# Tuning a minibinder against a MobB domain protein

The target is a molybdopterin-guanine dinucleotide biosynthesis protein B (MobB) domain-containing protein from Agarivorans.

Target sequence: MDKKWPKTVLGLAGYSGSGKTTLLSALIPLLKQRGLKVSVIKHSHHQLELDKPGKDSHQFVTAGASEVILACPHKRYHFSKQQQHDEIQEQLHWVNWQACDLVLVEGYRHSQIPKIEVHRSALNKPLLSLNDSQIIAIASTDELSSHLPKFDLNDPKAVCDFIVTYTNSEKIVK

Starting binder: SKPYTADQIARQEAIQAKYDALEEALWDRLDQVDPGSEEGQAIMRQLLRNLLRNFEEIGAIAMEN

Co-folded model of the target and the binder:
């Protein structure tokens, strides 16, 4: 069952080295310039070891705290353990939906969210869109044969235009 | 809009390679310490700071056009 989030959720999917972070980095100020507030979720495959004996933070976690919030006047740090699967749905619950117009997700490429494929032919990998119907567009360094909208990775403003149009279509633009 | 020039592409590639290497090194260090320790917290703050700098530096190239 698809969960409908309060605002647009759009992923960037691609193999390692395809340029996902590069595209994301370019899109943030471009989308801001178009008047959109953007929240970002970036997936890391690295595993943190939290259970080293004798450390202060280990002590709080060992004492059973599920969550630790350090609040400052203009920022907040949040520590929590994921007890279940590392899935995009869990991370989306943490978004401050009243403060954004869309969420860009880097990673979670197998998740069931709409995604733009970031492609680079030099990696010699097949298009993800061939096996993932949730991919709605392709941004690539190369010319491609595809029925999906295609964009040049070296023209991030074109990708930004697509995202703005996509976001507006979900809001029922008057 | 117009595509990036060859100079913009080259600068973008160099910046991203720098931040990719910094990120990998910091994750490797974080794996060797308690993430909640003073050192671990400093590493996590640096990971976030570097991500924001990565966004800023690449984003500046995007804003040149």

All structures and binding changes here are computed, and none has been checked by measurement.

## 1. Y4S/D31Y/N65Q

Y4S/D31Y/N65Q is predicted to bind far more weakly than the starting design, which remains the running best. Originally, the binder's Tyr4 rests on target Asn154 and Pro156, Asp31 grazes target Lys52, and Asn65's backbone hydrogen-bonds to target Lys157. The variant has no reliable pose. Losing the tyrosine ring is a plausible cause, but the replacements cannot be separated here.

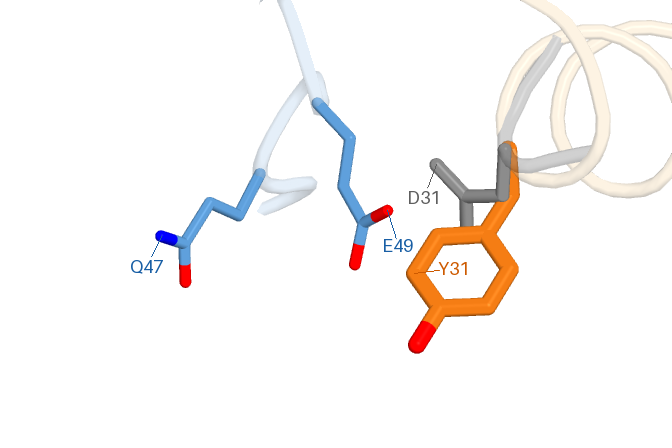
D31Y laid onto the earlier pose near target Gln47 and Glu49, with the old side chain gray, the new one orange and target residues blue. Here and below, any dashes link polar atoms that lie close in one sampled model; the discussion ignores those that don't recur across predictions.

## 2. G36D/Q41E/N54Q

Carrying G36D/Q41E/N54Q, the binder is predicted to bind far better, and becomes the running best. Its Asp36 meets target His58, where glycine had no lasting contact, and the longer Gln54 settles against target Thr21, which asparagine only brushed. Position 41 stays unengaged. Elsewhere, binder Gln12 gains a hydrogen bond to target Asn154, and binder Gln16 one to the backbone of target Gly17. No single replacement can take the credit.

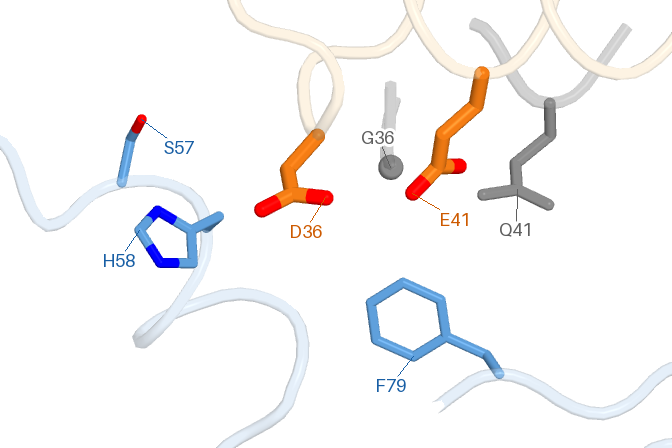
G36D/Q41E with target Ser57, His58 and Phe79.

## 3. S1Q/I9S/Q54N

In the S1Q/I9S/Q54N variant, modelled binding is far weaker than in the running best. The binder's Gln1 slips away from target Lys157, and Ser9 trades isoleucine's packing on target Asn154 for a hydrogen bond. With Asn54 back, contact with target Thr21 fades, and the new hydrogen bonds from binder Gln12 and Gln16 disappear.

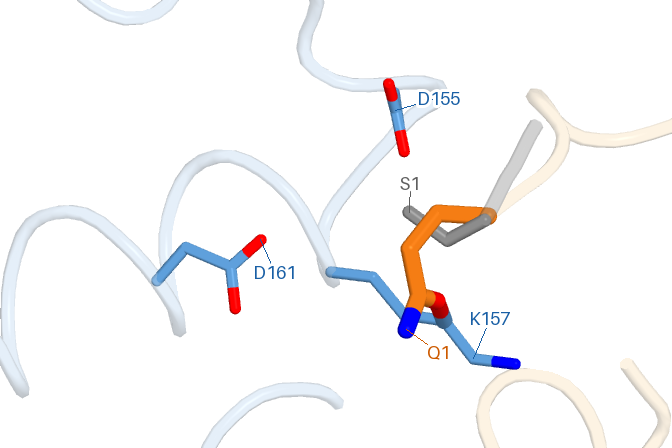
S1Q beside target Asp155, Lys157 and Asp161.

## 4. Q16Y

Q16Y against the running best: far weaker predicted binding. The binder's Gln16 hydrogen-bonds to target Thr22 and the Gly17 backbone, whereas tyrosine only skims them. Binder Gln12 and Gln54 lose contacts too. This polar site seems to suit a flexible amide, whose bonding geometry a rigid ring cannot reproduce.

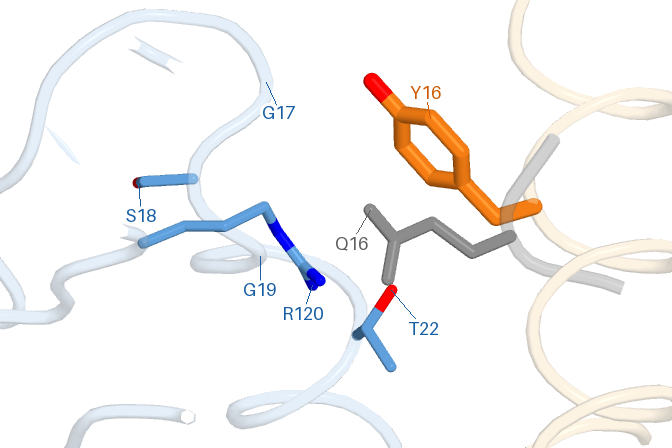
Q16Y near target Gly17, Ser18, Gly19 and Thr22.

## 5. K2N/Y4L/Q54N

With K2N/Y4L/Q54N, the binder is expected to bind far worse than the running best. Position 2 stays peripheral. Binder Leu4 keeps the backbone hydrogen bond to target Asn154 and still touches Pro156, but loses tyrosine's packing on Asn154. The hydrogen bonds lost in variant 3 vanish again, suggesting that binder Gln54 helps support them.

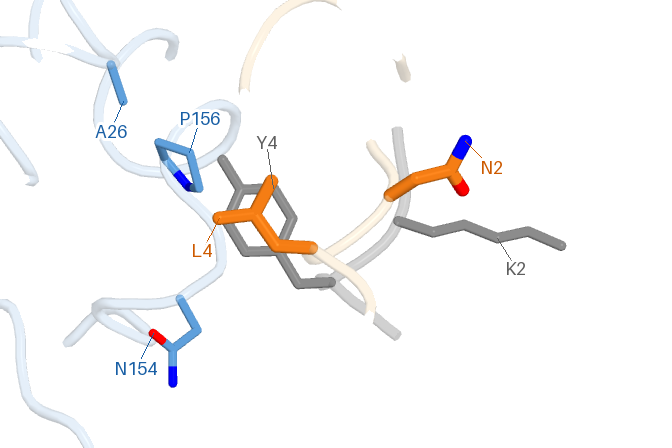
K2N/Y4L with target Ala26, Asn154 and Pro156.

## 6. P3K/I9Y/D36Q

In the P3K/I9Y/D36Q variant, computed binding is weaker than in the running best. Binder Lys3 adds a salt bridge to target Asp152, and Tyr9 lies on target Asn154 as isoleucine did. However, binder Gln36 lacks aspartate's contact with target His58, and binder Gln12 loses its hydrogen bond. The new charge pair apparently cannot offset the other changes.

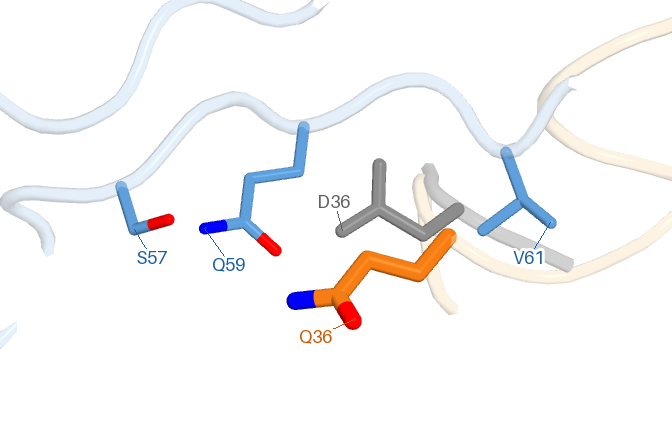
D36Q near target Ser57, Gln59 and Val61, with the old binder laid onto the new pose.

## 7. P3R/D31S/P35I

P3R/D31S/P35I is predicted to be about equivalent to the running best, and is not kept. Binder Arg3 forms a salt bridge with target Asp152. Meanwhile, Ser31 gives up aspartate's hydrogen bond to target His46, and Ile35 sits more loosely than proline on target Leu48 and Leu50. Gains and losses may cancel.

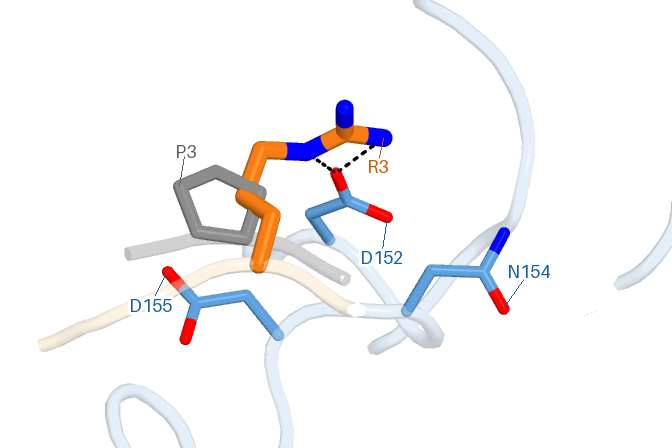
P3R beside target Asp152, Asn154 and Asp155.

## 8. D34H

Carrying D34H, the binder is predicted to bind better, and this becomes the running best. Its Asp34 only grazed target Ser57, while His34 lies against target Leu50 and Lys55. Binder Glu41 also comes to rest on target Val61. A histidine ring probably suits leucine and the hydrocarbon stem of lysine better than a short, strongly hydrated carboxylate does.

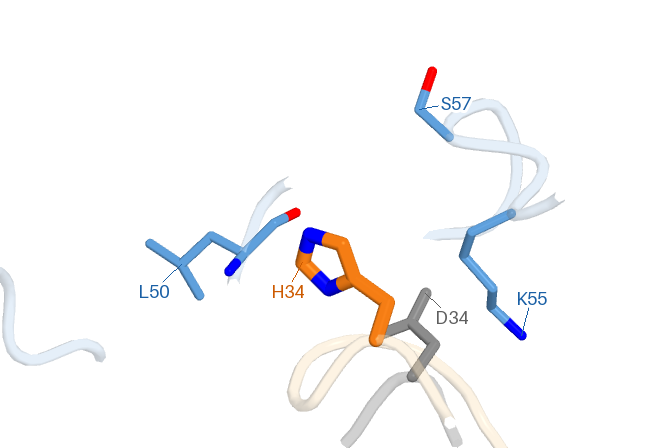
D34H with target Leu50, Lys55 and Ser57.

## 9. D31S/P35M/D36I

In the D31S/P35M/D36I variant, predicted binding is far weaker than in the running best. Beforehand, binder Pro35 sits on target Leu48 and Leu50, while both replaced aspartates make only glancing contacts. No dependable pose emerges to explain the drop. Variant 7 tolerated D31S and the loss of proline, so suspicion falls on the new methionine, the new isoleucine or the combination.

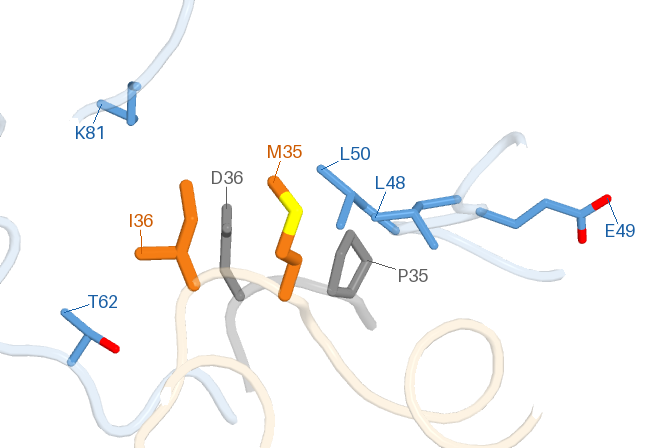
P35M/D36I near target Leu48, Leu50, Thr62 and Lys81.

## 10. E38T

E38T against the running best: about equivalent in predicted binding, and not carried forward. Binder Glu38 hardly reaches target Gln59 and Val61, while Thr38 makes a backbone-to-backbone hydrogen bond with Gln59. Such a bond may gain little if it merely replaces bonds to water.

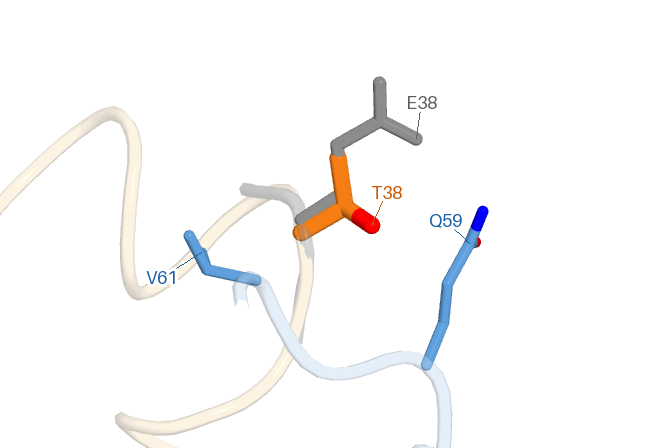
E38T beside target Gln59 and Val61.

## 11. Y4W/H34I/G59K

With Y4W/H34I/G59K, the binder is modelled as binding far worse than the running best. The replacements enlarge the ring lying on target Asn154 and Pro156, remove the histidine from target Leu50 and Lys55, and put a long, charged chain where glycine skirted target Ser25 and Pro29. Any could hurt, and the pose is too uncertain to say which.

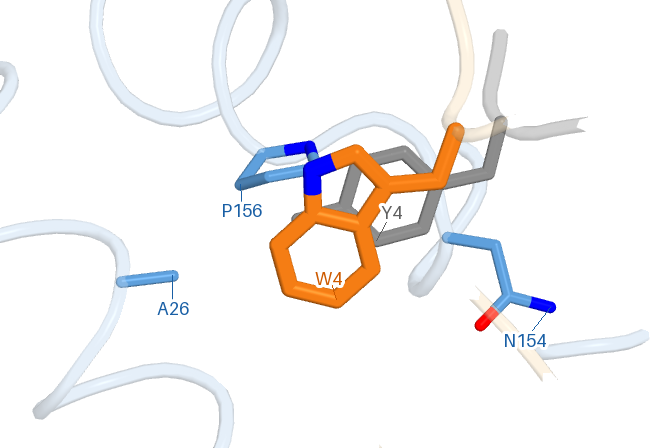
Y4W with target Ala26, Asn154 and Pro156.

## 12. S37R

In the S37R variant, expected binding is far weaker than in the running best. Binder Ser37 only brushed target Val61, and arginine finds just light contacts with target Lys52, His58, Gln59 and Thr62. Binder His34 comes off target Leu50, and Pro35 off both target Leu48 and Leu50. Arginine's bulk or positive charge probably displaces the loop.

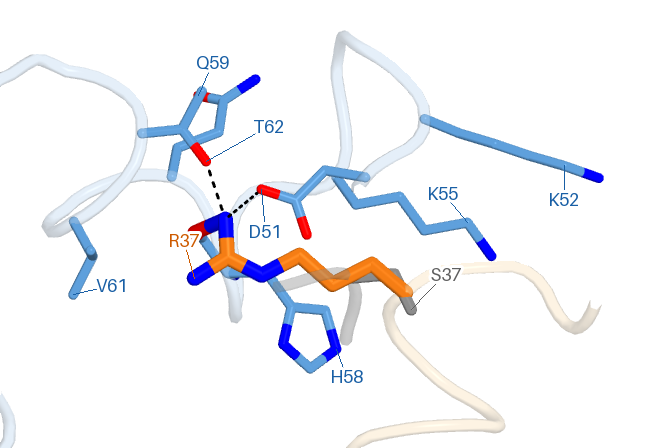
S37R among target Lys52, Lys55, His58, Gln59 and Thr62.

## 13. P3N/D31W/F55N

P3N/D31W/F55N is predicted to bind far more weakly than the running best. The variant cannot be placed reliably. It removes the binder's Phe55 from target Leu24, Ser25 and Ile28, a largely hydrophobic patch that small, polar asparagine should fit poorly. Losing proline beside target Asp155, or adding tryptophan near target His46, could also contribute.

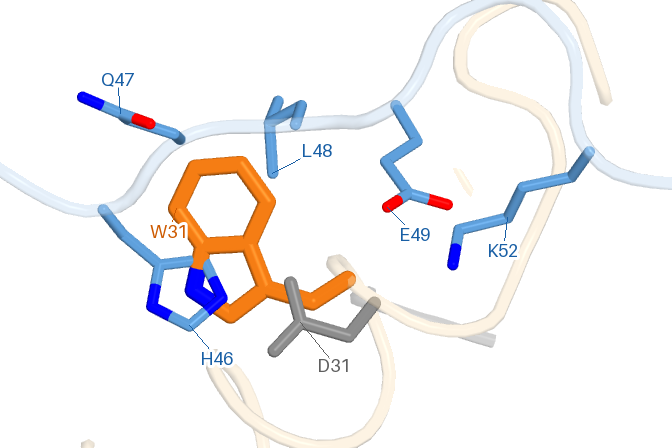
D31W laid onto the earlier pose near target His46, Gln47 and Leu48.

## 14. P3R/Q12A/H34D

Carrying P3R/Q12A/H34D, the binder is expected to bind far worse than the running best. Its Arg3 again pairs with target Asp152. But Ala12 loses glutamine's contacts with target Thr22 and Asn154, and Asp34 loses histidine's with target Leu50 and Lys55. Undoing D34H likely explains part of the decline.

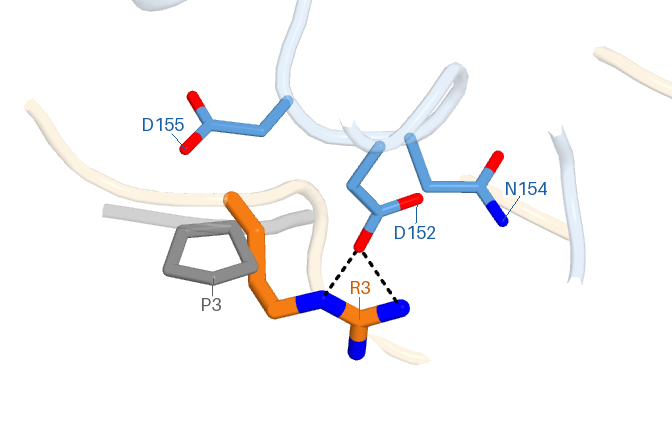
P3R with target Asp152, Asn154 and Asp155.

## 15. Q12Y

In the Q12Y variant, computed binding is weaker than in the running best. Binder Tyr12 preserves the contact with target Thr22 and the hydrogen bond to target Asn154, and even adds packing on the latter. The only loss is distant, between binder Glu41 and target Val61, so the contacts do not readily explain this result.

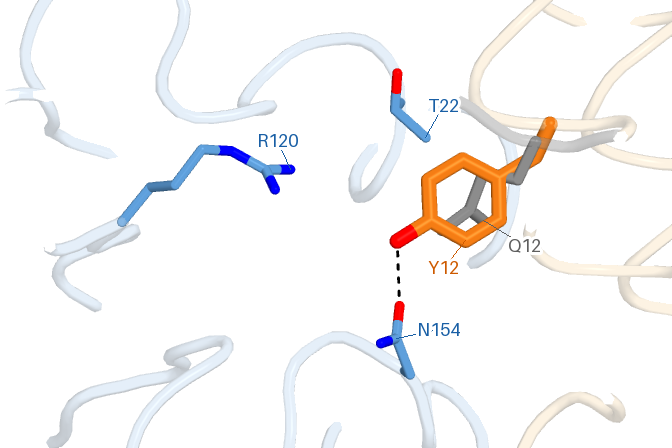
Q12Y near target Thr22, Arg120 and Asn154.

## 16. D31L/D36N/E41K

D31L/D36N/E41K against the running best: far weaker predicted binding. Binder positions 31 and 36 remain marginal, Lys41 loses glutamate's contact with target Val61, and binder His34 leaves target Leu50. Every replacement removes a negative charge, which may matter near target Lys55 and Lys81.

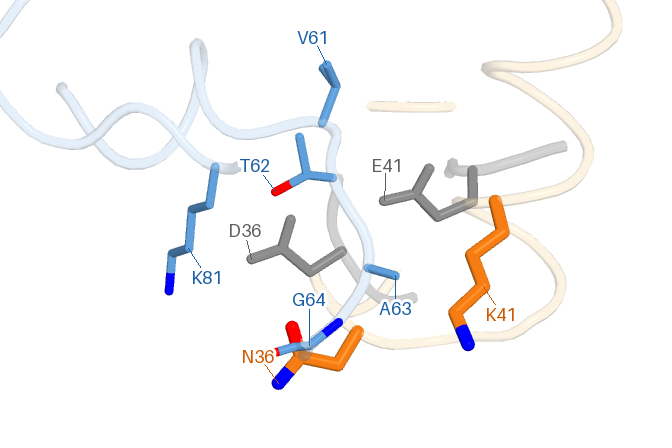
D36N/E41K with target Val61, Thr62 and Lys81.

## 17. Y4S

With Y4S alone, the binder is predicted to bind far worse than the running best, and no trustworthy pose remains. Serine could in principle keep the backbone hydrogen bond to target Asn154, so the likelier loss is the ring's packing on target Asn154 and Pro156. This replacement may also have been enough to sink variant 1.

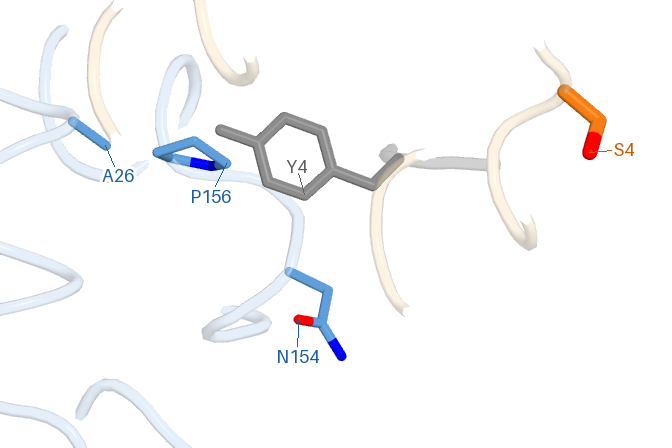
Y4S laid onto the earlier pose beside target Ala26, Asn154 and Pro156.

## 18. I9V/H34D/E41Q

In the I9V/H34D/E41Q variant, modelled binding is far weaker than in the running best. Binder Val9 still reaches target Asn154. However, binder Asp34 leaves target Leu50 and Lys55, Pro35 also loses target Leu50, and Gln41 comes off target Val61. As in variant 14, a loosened binder loop is a plausible cause.

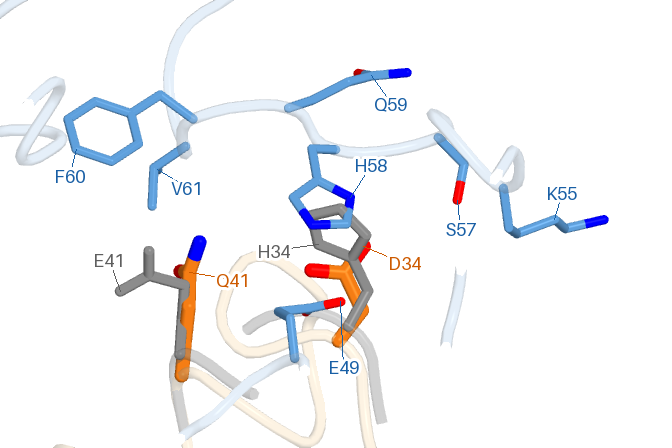
H34D/E41Q near target Lys55, Ser57, His58, Gln59 and Val61.

## What this target wants from a binder

The best design overall is variant 8, which carries D34H/G36D/Q41E/N54Q and is predicted to bind far better than the start.

Final binder: SKPYTADQIARQEAIQAKYDALEEALWDRLDQVHPDSEEGEAIMRQLLRNLLRQFEEIGAIAMEN

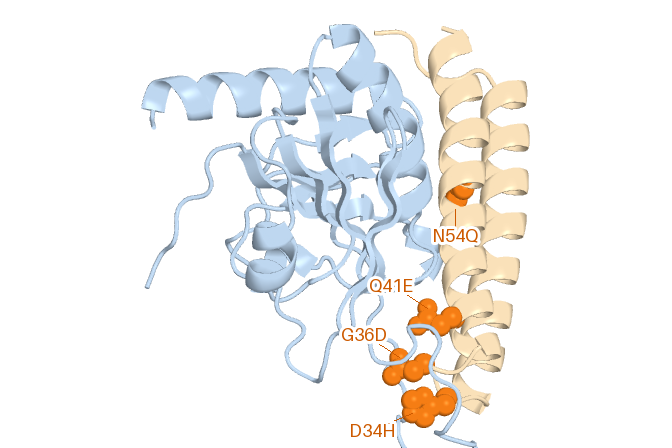
The whole final complex, with the target pale blue, the binder pale orange and side chains that differ from the start as orange spheres.

Single replacements give the clearest guidance. The predictions favor a binder with a tyrosine ring at position 4 against target Asn154 and Pro156, a glutamine amide at 16 for target Gly17 and Thr22, and histidine at 34 on target Leu50 and Lys55. At 12, they prefer glutamine to tyrosine.

They also favor the binder's Asp36, Glu41 and Gln54, though only as a group. Its hydrophobic Phe55, Ile58, Ala62 and Met63 cover the target helix spanning Thr22 to Leu30, its Trp27 rests on target Ser44 and His46, and its Glu13 and Glu23 pair with target Arg120 and Lys42. None of these was tested alone.

The predictions argue against serine at binder position 4, tyrosine at 16 and arginine at 37, and against combinations that pull binder His34 off target Leu50 or strip the surrounding acidic residues. Variants that add a salt bridge to target Asp152 or a backbone bond to target Gln59 show no predicted gain, so preserving the existing fit appears to matter more.